The target is a NATD1-like protein from Thoracicalcarea.

Target sequence: MLTRAAARAGRGQIQQSLMSSAASDLSERQQLTVKHDLDSCELLIEMPGSDAKAYLQYDHGPDGVVDLQHTVVPESFRGKGVAKILAKAAFDYVVEQDLKMKLSCWYLQKYIKDNPSSEHVARVVE

Starting binder sequence: NRRRRIRILIRIIRAILRITERILPRLSERSQRKLRRRQKRLEQVIELLKAMDARLDRTDPERAEKELRDLIKYLGIIIRAIIAIIRND

Here is the predicted structure of the unmutated complex.
């Protein structure tokens, strides 16, 4: 009884956990790839088999400031951390370009308070 | 000097506007809309450069150099977007 339960629980749970975790990670990475549309000024995530997309819209200013304006996540994308992925990608882009950023989007103001990074915080302007 | 660099930049931007205007009819309608938005940004950069030229005597040299550097970086971003629009048409 115990040996059968322990062996099945240990091996089955480990295999099931590894397979479930690996499949989930692969599926989420494929579904959550960020595309950066420079000509439309958007960072976006598309889900295979869906017309819906999540996106973050920004605009460059002539004063070295990027205005991060809107983060839109469809309801079908909720619970997958999509808005966090878009926020990080946007902040990393601003760092990469060596610019400053204005957080016009309320979610991004919340995000940076919840996930402070000195290199991101240092680039926020009014 | 800085005034000369400003005036050279304005001439370069006007040349880019002329070139892009010749390219516009060959693009899809979607790409034409994107390119006209970028042309509008280029026209705004010209006006900012003109304003900078007009106040150059009253502006701290370090501040003027930073403002010019920021505009040149912004211009580079616009040009990269224009190239992407044309490539992806």
């Amino acid at each position: 009884m115990l040996t059968r339960a322990a062996a099945r629980a240990g091996r089955g749970q480990i295999q099931q956990s590894l397979m479930s975790s690996a499949a989930s990670d692969l599926s989420e990475r494929q579904q959550l790839t960020v595309k950066h549309d420079l000509d439309s000024c958007e960072l976006l995530i598309e889900m295979p088999g869906s017309d819906a997309k999540a996106y973050l819209q920004y605009d460059h200013g002539p004063d070295g400031v990027v205005d991060l304006q809107h983060t839109v996540v469809p309801e079908s994308f909720r619970g997958k951390g999509v808005a966090k992925i878009l926020a990080k990608a946007a902040f990393d882009y601003v760092v990469e370009q060596d610019l400053k950023m204005k957080l016009s989007c309320w979610y991004l103001q919340k995000y940076i308070k919840d996930n402070p990074s000195s290199e991101h915080v240092a680039r926020v302007v009014e | 000097n800085r005034r000369r660099r400003i005036r050279i930049l304005i001439r370069i931007i006007r040349a880019i506007l002329r070139i892009t205007e010749r390219i516009l009819p060959r693009l899809s309608e979607r790409s034409q809309r994107k390119l006209r938005r970028r042309q509008k940004r280029l026209e705004q950069v010209i006006e900012l450069l003109k304003a900078m030229d007009a106040r150059l005597d009253r502006t701290d040299p370090e501040r003027a150099e930073k403002e010019l550097r920021d505009l040149i970086k912004y211009l580079g971003i616009i040009i990269r977007a224009i190239i992407a629009i044309i490539r992806n048409d």

Every structure and binding effect we will discuss is predicted by computation, not measured in a laboratory.

## Variant 1: Y74F

The complex between the target and the Y74F variant is predicted to hold about as tightly as that of the template, our best design so far, which here is the starting binder. Y74, in the binder's third helix, lies against the target's H60, G61 and P62, and phenylalanine covers the same stretch. Binder R41 also gains a hydrogen bond to the backbone of target H60. The tyrosine hydroxyl seems dispensable, but with no clear gain, we keep the template.

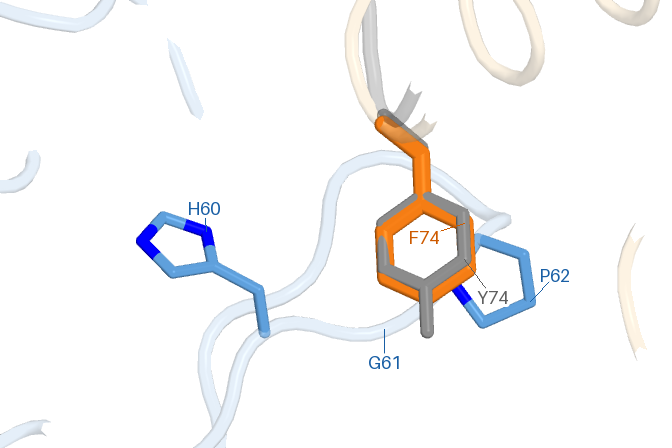
Y74F beside target H60, G61 and P62, with the old side chain in gray, the new one in orange and target residues in blue. Each close-up shows one of several predicted models, with close polar atoms joined by dashes; some don't hold up in repeat predictions, and the text doesn't count them.

## Variant 2: Y74R and I77L

Y74R with I77L, compared with the template, is predicted to reduce affinity sharply. In the template, these third-helix neighbors both touch target H60, but the variant has no reliable placement on the target. Trading a flat ring for a flexible, charged chain is a plausible cause, although we cannot separate it from the change of shape at 77.

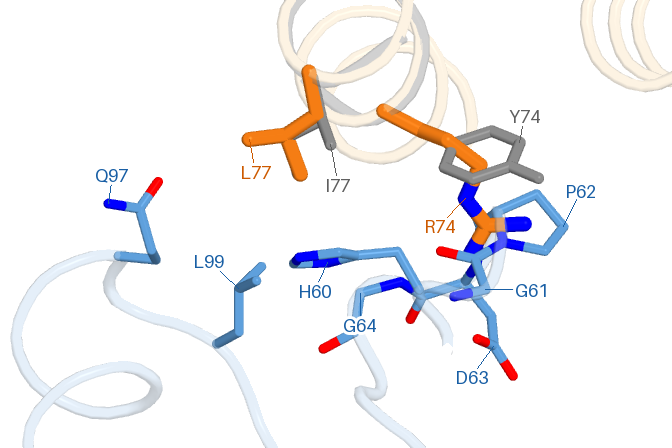
Y74R and I77L laid onto the template's pose, near target H60 through G64, Q97 and L99.

## Variant 3: L48V and D70E

In this binder, L48V with D70E greatly reduces predicted binding. Binder L48, in the second helix, rests on target P62, while D70, in the third, meets D63 in the same target loop. One side chain gets shorter, the other longer, and the modelled arrangement becomes uncertain. Either could spoil the fit around that loop.

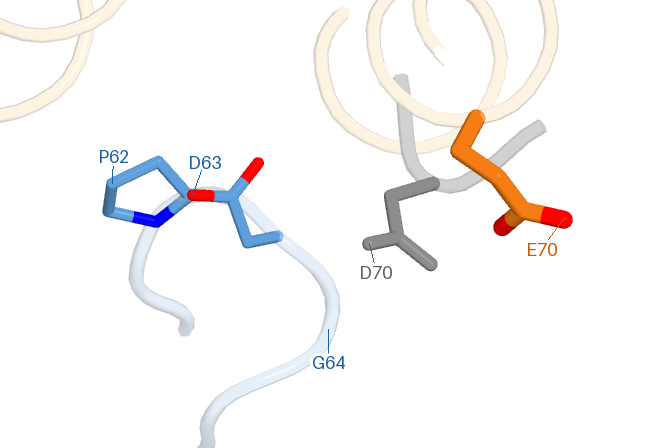
D70E near target P62, D63 and G64.

## Variant 4: L71I

We next evaluate L71I, which badly hurts predicted binding. The binder's L71 is another third-helix residue touching target P62, and with isoleucine no dependable complex emerges. Notice that size and hydrophobicity hardly change. Isoleucine branches closer to the backbone, so this position probably needs leucine's particular shape and reach.

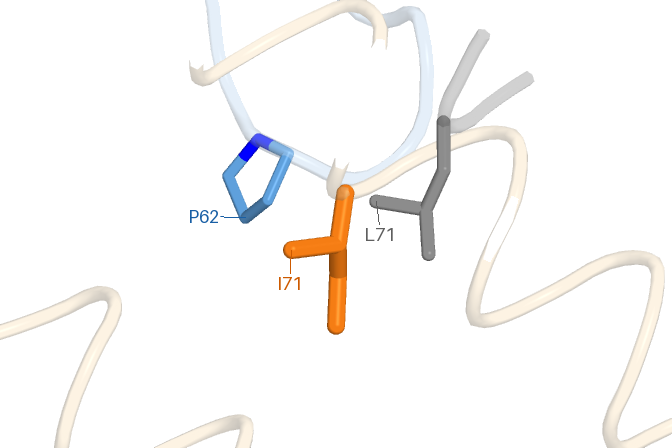
L71I beside target P62.

## Variant 5: K34E and Y74R

The variant carrying K34E and Y74R loses much of its predicted affinity. K34, in the binder's second helix, lies against target D39 and forms a salt bridge with it. Glutamate would put like charges together there, while arginine removes the ring that covers target H60 through P62. Both are suspects, and without a trustworthy model of this complex we cannot choose between them.

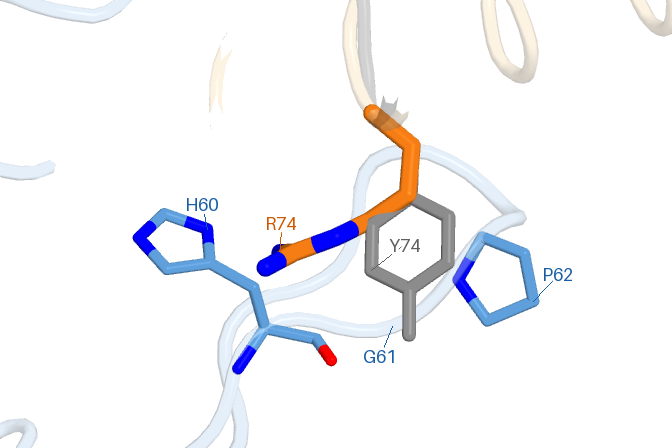
Y74R laid onto the template's pose, beside target H60, G61 and P62.

## Variant 6: Y74E

The complex with the Y74E variant is predicted to be less tight than the template's. Here position 74 changes alone, and the binder's placement again becomes unclear. Glutamate offers no flat face to target G61 and P62, and it brings negative charge near the target's D63. Since phenylalanine is tolerated, we can infer that a ring of that size suits this surface.

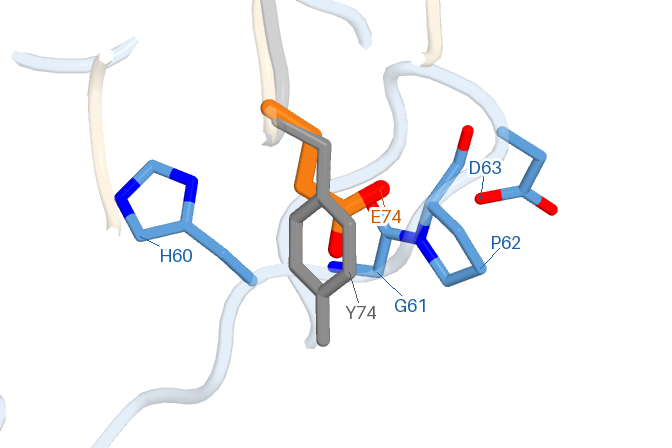
Y74E laid onto the template's pose, near target H60 through D63.

## Variant 7: L71A

L71A, set against the template, is predicted to cut affinity steeply. Alanine is probably too short to reach target P62 as leucine does, and the variant finds no convincing position on the target. With both a smaller and a differently branched side chain faring poorly, leucine seems to fill this space closely, perhaps supporting the binder's own helices too.

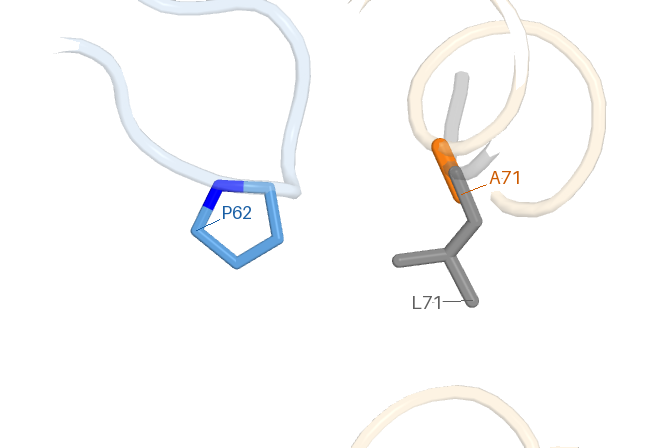
L71A beside target P62.

## Variant 8: R38L and D89N

In this binder, R38L with D89N gives predicted binding a large boost. Binder R38, in the second helix, donates a hydrogen bond to the backbone of target D39, whereas leucine makes no lasting contact with the target. Neither does residue 89, at the binder's tail, before or after. What appears is a hydrogen bond from binder K34 to target S40. Removing an arginine one turn away may let that lysine settle, but we cannot assign the gain to either mutation alone. Both go forward in the new template.

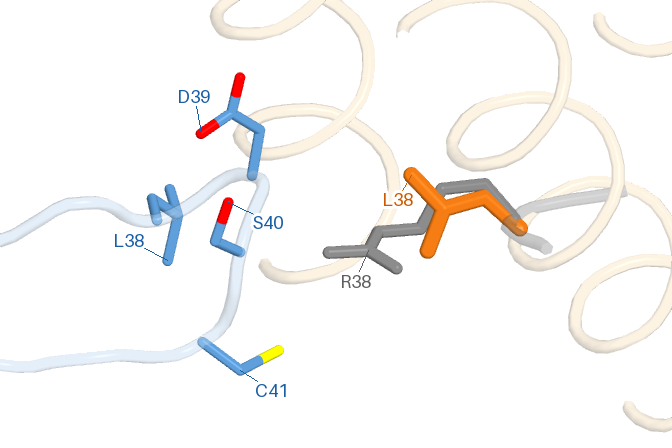
R38L near the target's L38, D39, S40 and C41.

## Variant 9: R30I and N88S

Now we evaluate R30I with N88S, a pair that hurts predicted binding severely. Binder R30, in the second helix, only grazes target S40, and N88, in the third, only grazes D39. Neither replacement keeps a stable contact. Elsewhere, binder K73 and A81 come against target L99 and L38, respectively, but K34 loses its hydrogen bond to S40. That loss may contribute, though such small changes do not fully explain so large a drop.

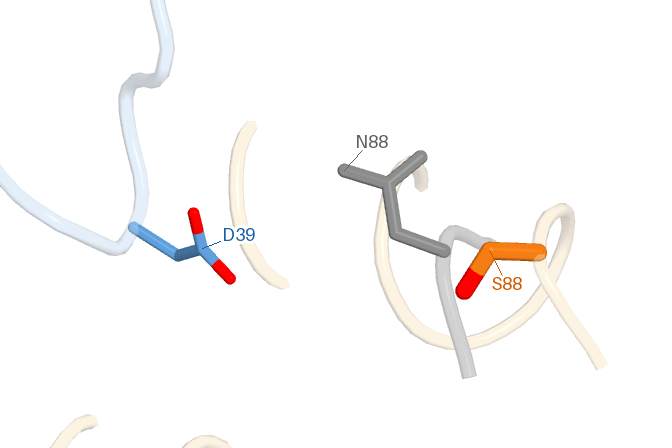
N88S near target D39.

## Variant 10: I77M

The I77M variant of the binder loses predicted affinity. Methionine still touches target H60, as isoleucine does. Once again binder K73 gains contact with target L99 and A81 with target L38, while the hydrogen bond from K34 to target S40 disappears. Perhaps the longer, more flexible side chain seats the binder slightly differently than the compact isoleucine.

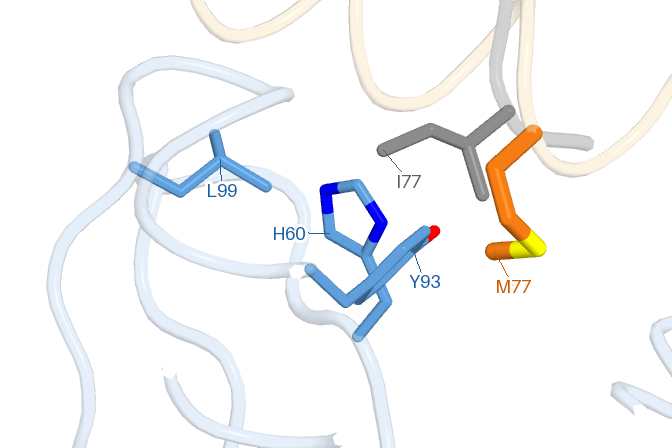
I77M near target H60, Y93 and L99.

## Variant 11: L71A and R80S

The complex with the variant carrying L71A and R80S is predicted to be far weaker than the template's. In the template, binder L71 meets target P62, and R80, further along the third helix, hydrogen-bonds to target Q97. Both side chains are cut short, and the resulting pose is unreliable. L71A alone is already very costly in the starting binder, so we learn little about R80.

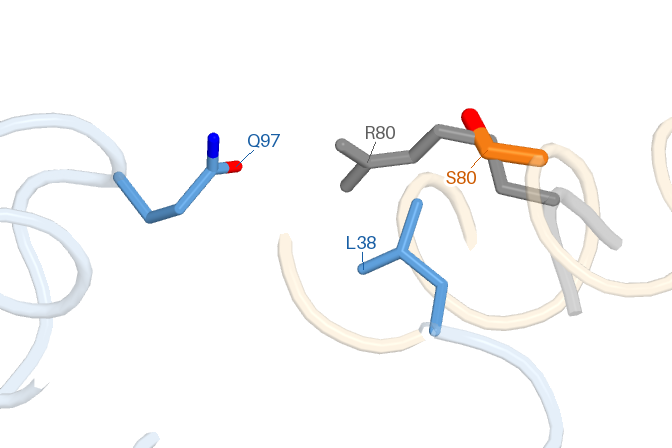
R80S near the target's L38 and Q97.

## Variant 12: R41M and R80Q

R41M with R80Q, relative to the template, is predicted to lower affinity greatly. Binder R41, in the second helix, forms a salt bridge with target D59, which methionine cannot do. Glutamine at 80 can still hydrogen-bond, but may not reach target Q97. We get no credible arrangement to inspect. Losing positive charge opposite an acidic surface is a reasonable explanation, with each mutation's share unknown.

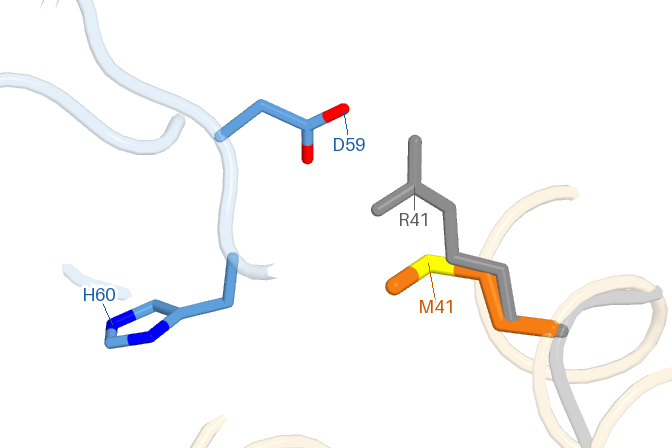
R41M laid onto the template's pose, near target D59 and H60.

## Variant 13: K34R

In this binder, K34R strongly reduces predicted binding. Arginine keeps the contact and salt bridge with target D39 and adds a bridge to target D37, but gives up the hydrogen bond to S40. The binder's R37 and L38 also engage target D39, and its A81 meets the target's L38, while R41 loses its bridge to target D59. So new salt bridges do not guarantee a better design. Arginine's broader tip may simply fit this spot less well than lysine's.

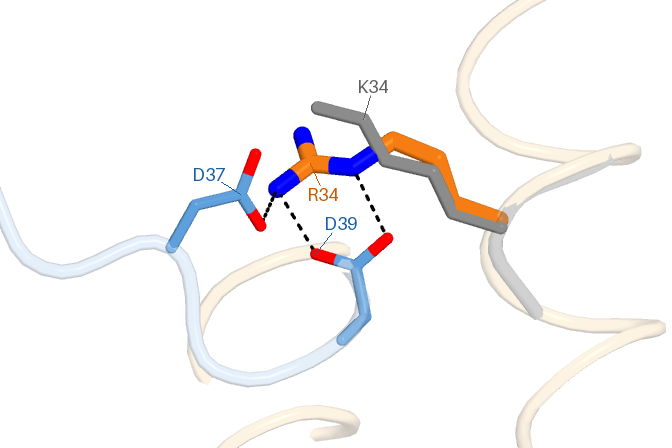
K34R near target D37 and D39, with the old binder laid onto the new pose.

## Variant 14: R30Y and D70S

We evaluate R30Y with D70S, and predicted binding suffers heavily. Binder R30 only brushes target S40, while D70 lies against target D63 and G64. With a bulky ring at the first position and a small serine at the second, the binder's placement is in doubt. Both positions have changed only in pairs, so the cause stays open.

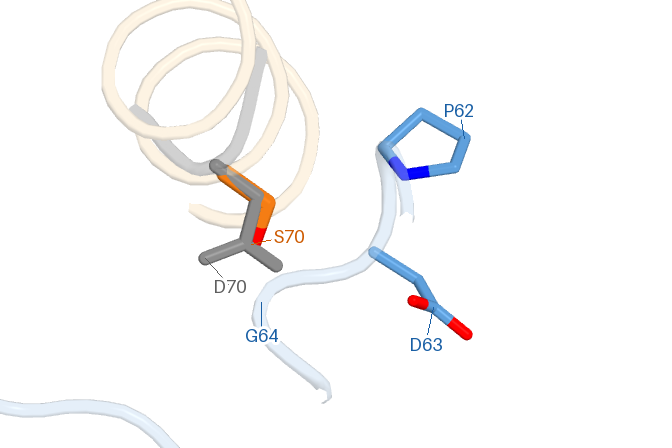
D70S laid onto the template's pose, near target P62, D63 and G64.

## Variant 15: K66R

The K66R variant roughly keeps its predicted affinity. K66, in the binder's third helix, makes only glancing contact with target D63, and arginine makes none that persists. The charge is preserved at the edge of the interface, which probably explains why so little happens. The template stays as it is.

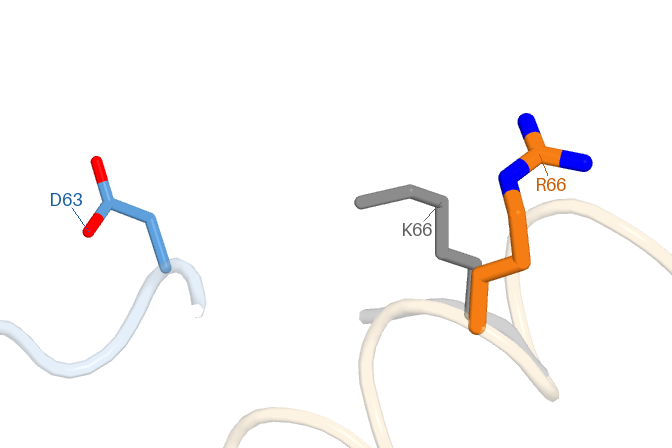
K66R near target D63.

## Variant 16: L48F and Y74W

The complex with the variant carrying L48F and Y74W is predicted to be much less tight than the template's. Binder L48 and Y74 both touch target P62, and both now grow larger. No well-defined complex results. The proline's surroundings may have no room for the added bulk, though we cannot say whether one ring or both are responsible.

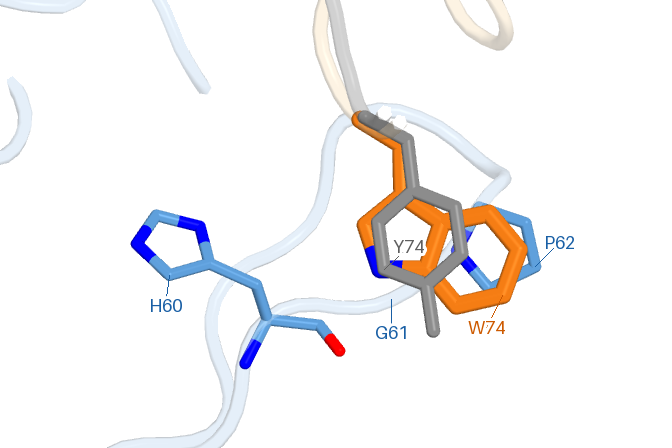
Y74W laid onto the template's pose, beside target H60, G61 and P62.

## Variant 17: L38F

L38F, compared with the template, is predicted to enhance affinity. The binder's leucine has no lasting contact with the target, but phenylalanine reaches target D39 and lies against it. The broad ring probably covers surface that leucine leaves open. Meanwhile, binder K73 trades its salt bridge with target D98 for a hydrogen bond to the backbone of Q97 and contact with L99. This variant becomes our template.

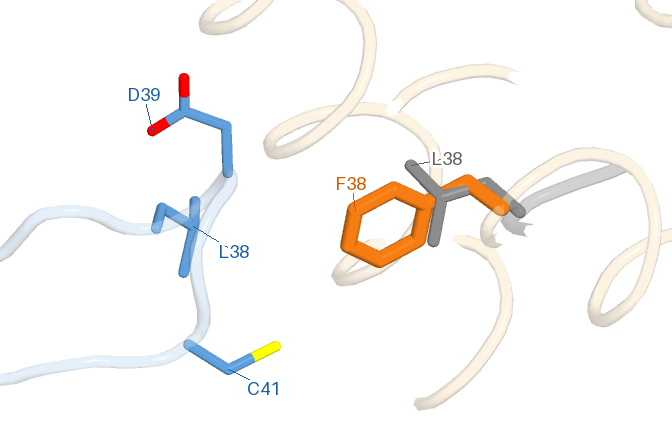
Binder mutation L38F near the target's L38, D39 and C41.

## Variant 18: K34R and I77V

In this binder, K34R with I77V reduces predicted binding by a wide margin. This time arginine retains lysine's interactions with target D39 and S40, and valine still touches target H60. Binder K73 swaps its hydrogen bond to the Q97 backbone for the salt bridge with target D98, and A84 loses contact with target D39. Those shifts hardly account for the size of the loss. K34R alone is costly in the previous template, so it is a likely contributor, and the effect of valine remains unknown.

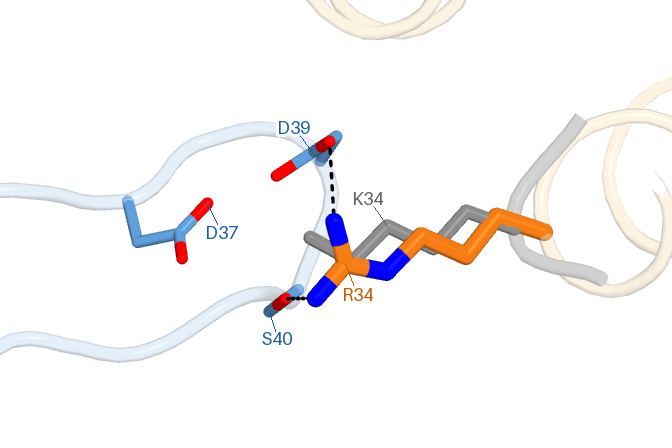
K34R near target D37, D39 and S40.

## Variant 19: F38T

We evaluate F38T, which does great harm to predicted binding. The binder's phenylalanine rests against target D39, while threonine makes no sustained contact with the target. Threonine is small, polar and less comfortable in a helix. Together with the results for arginine and leucine, this suggests that position 38 prefers a large, nonpolar side chain.

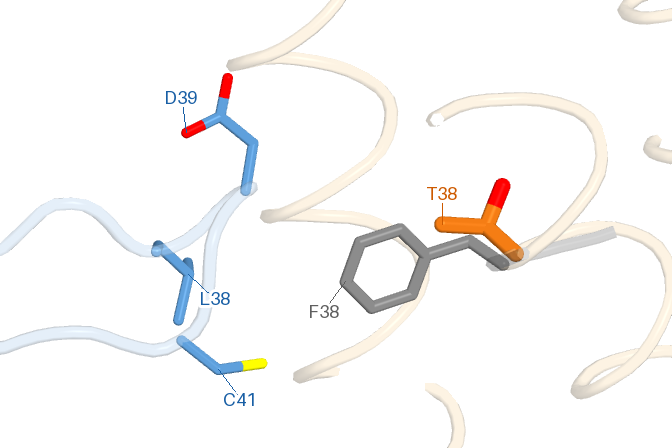
F38T near the target's L38, D39 and C41.

## What the target asks of a binder

The best design overall is variant 17, which differs from the start by R38F and D89N. It is predicted to bind far better than the starting binder, and its interface is modelled with confidence.

Final binder sequence: NRRRRIRILIRIIRAILRITERILPRLSERSQRKLRRFQKRLEQVIELLKAMDARLDRTDPERAEKELRDLIKYLGIIIRAIIAIIRNN

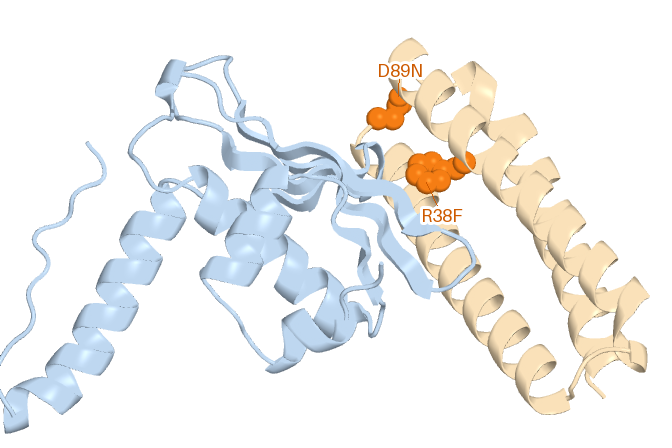
The whole final complex, with the target in pale blue, the binder in pale orange and the side chains that differ from the start as orange spheres.

So what do the predictions favor? Around target D39 and S40, they favor lysine at binder position 34, supplying a salt bridge and a hydrogen bond, and phenylalanine at 38 to lie against the aspartate. Binder A84 and I85 also meet D39, and A81 meets the target's L38.

Along target H60 through P62, they favor closely fitted, largely nonpolar side chains: leucine at 71, tyrosine or phenylalanine at 74, and isoleucine at 77. Binder L48 and D70 complete the fit against target P62 and D63, while K73 and R80 supply hydrogen bonds around target Q97 and D98. These four are sensible to keep, although none is tested alone. The same goes for R41, whose salt bridge to target D59 is not among the final design's contacts.

The predictions argue against charge at 74, a shorter or differently branched residue at 71, methionine at 77, threonine at 38 and arginine at 34, and they counsel caution with extra bulk around target P62. A conservative swap is tolerated at the rim, at binder position 66, but at the heart of this interface the exact shape of a side chain appears to matter as much as its chemistry.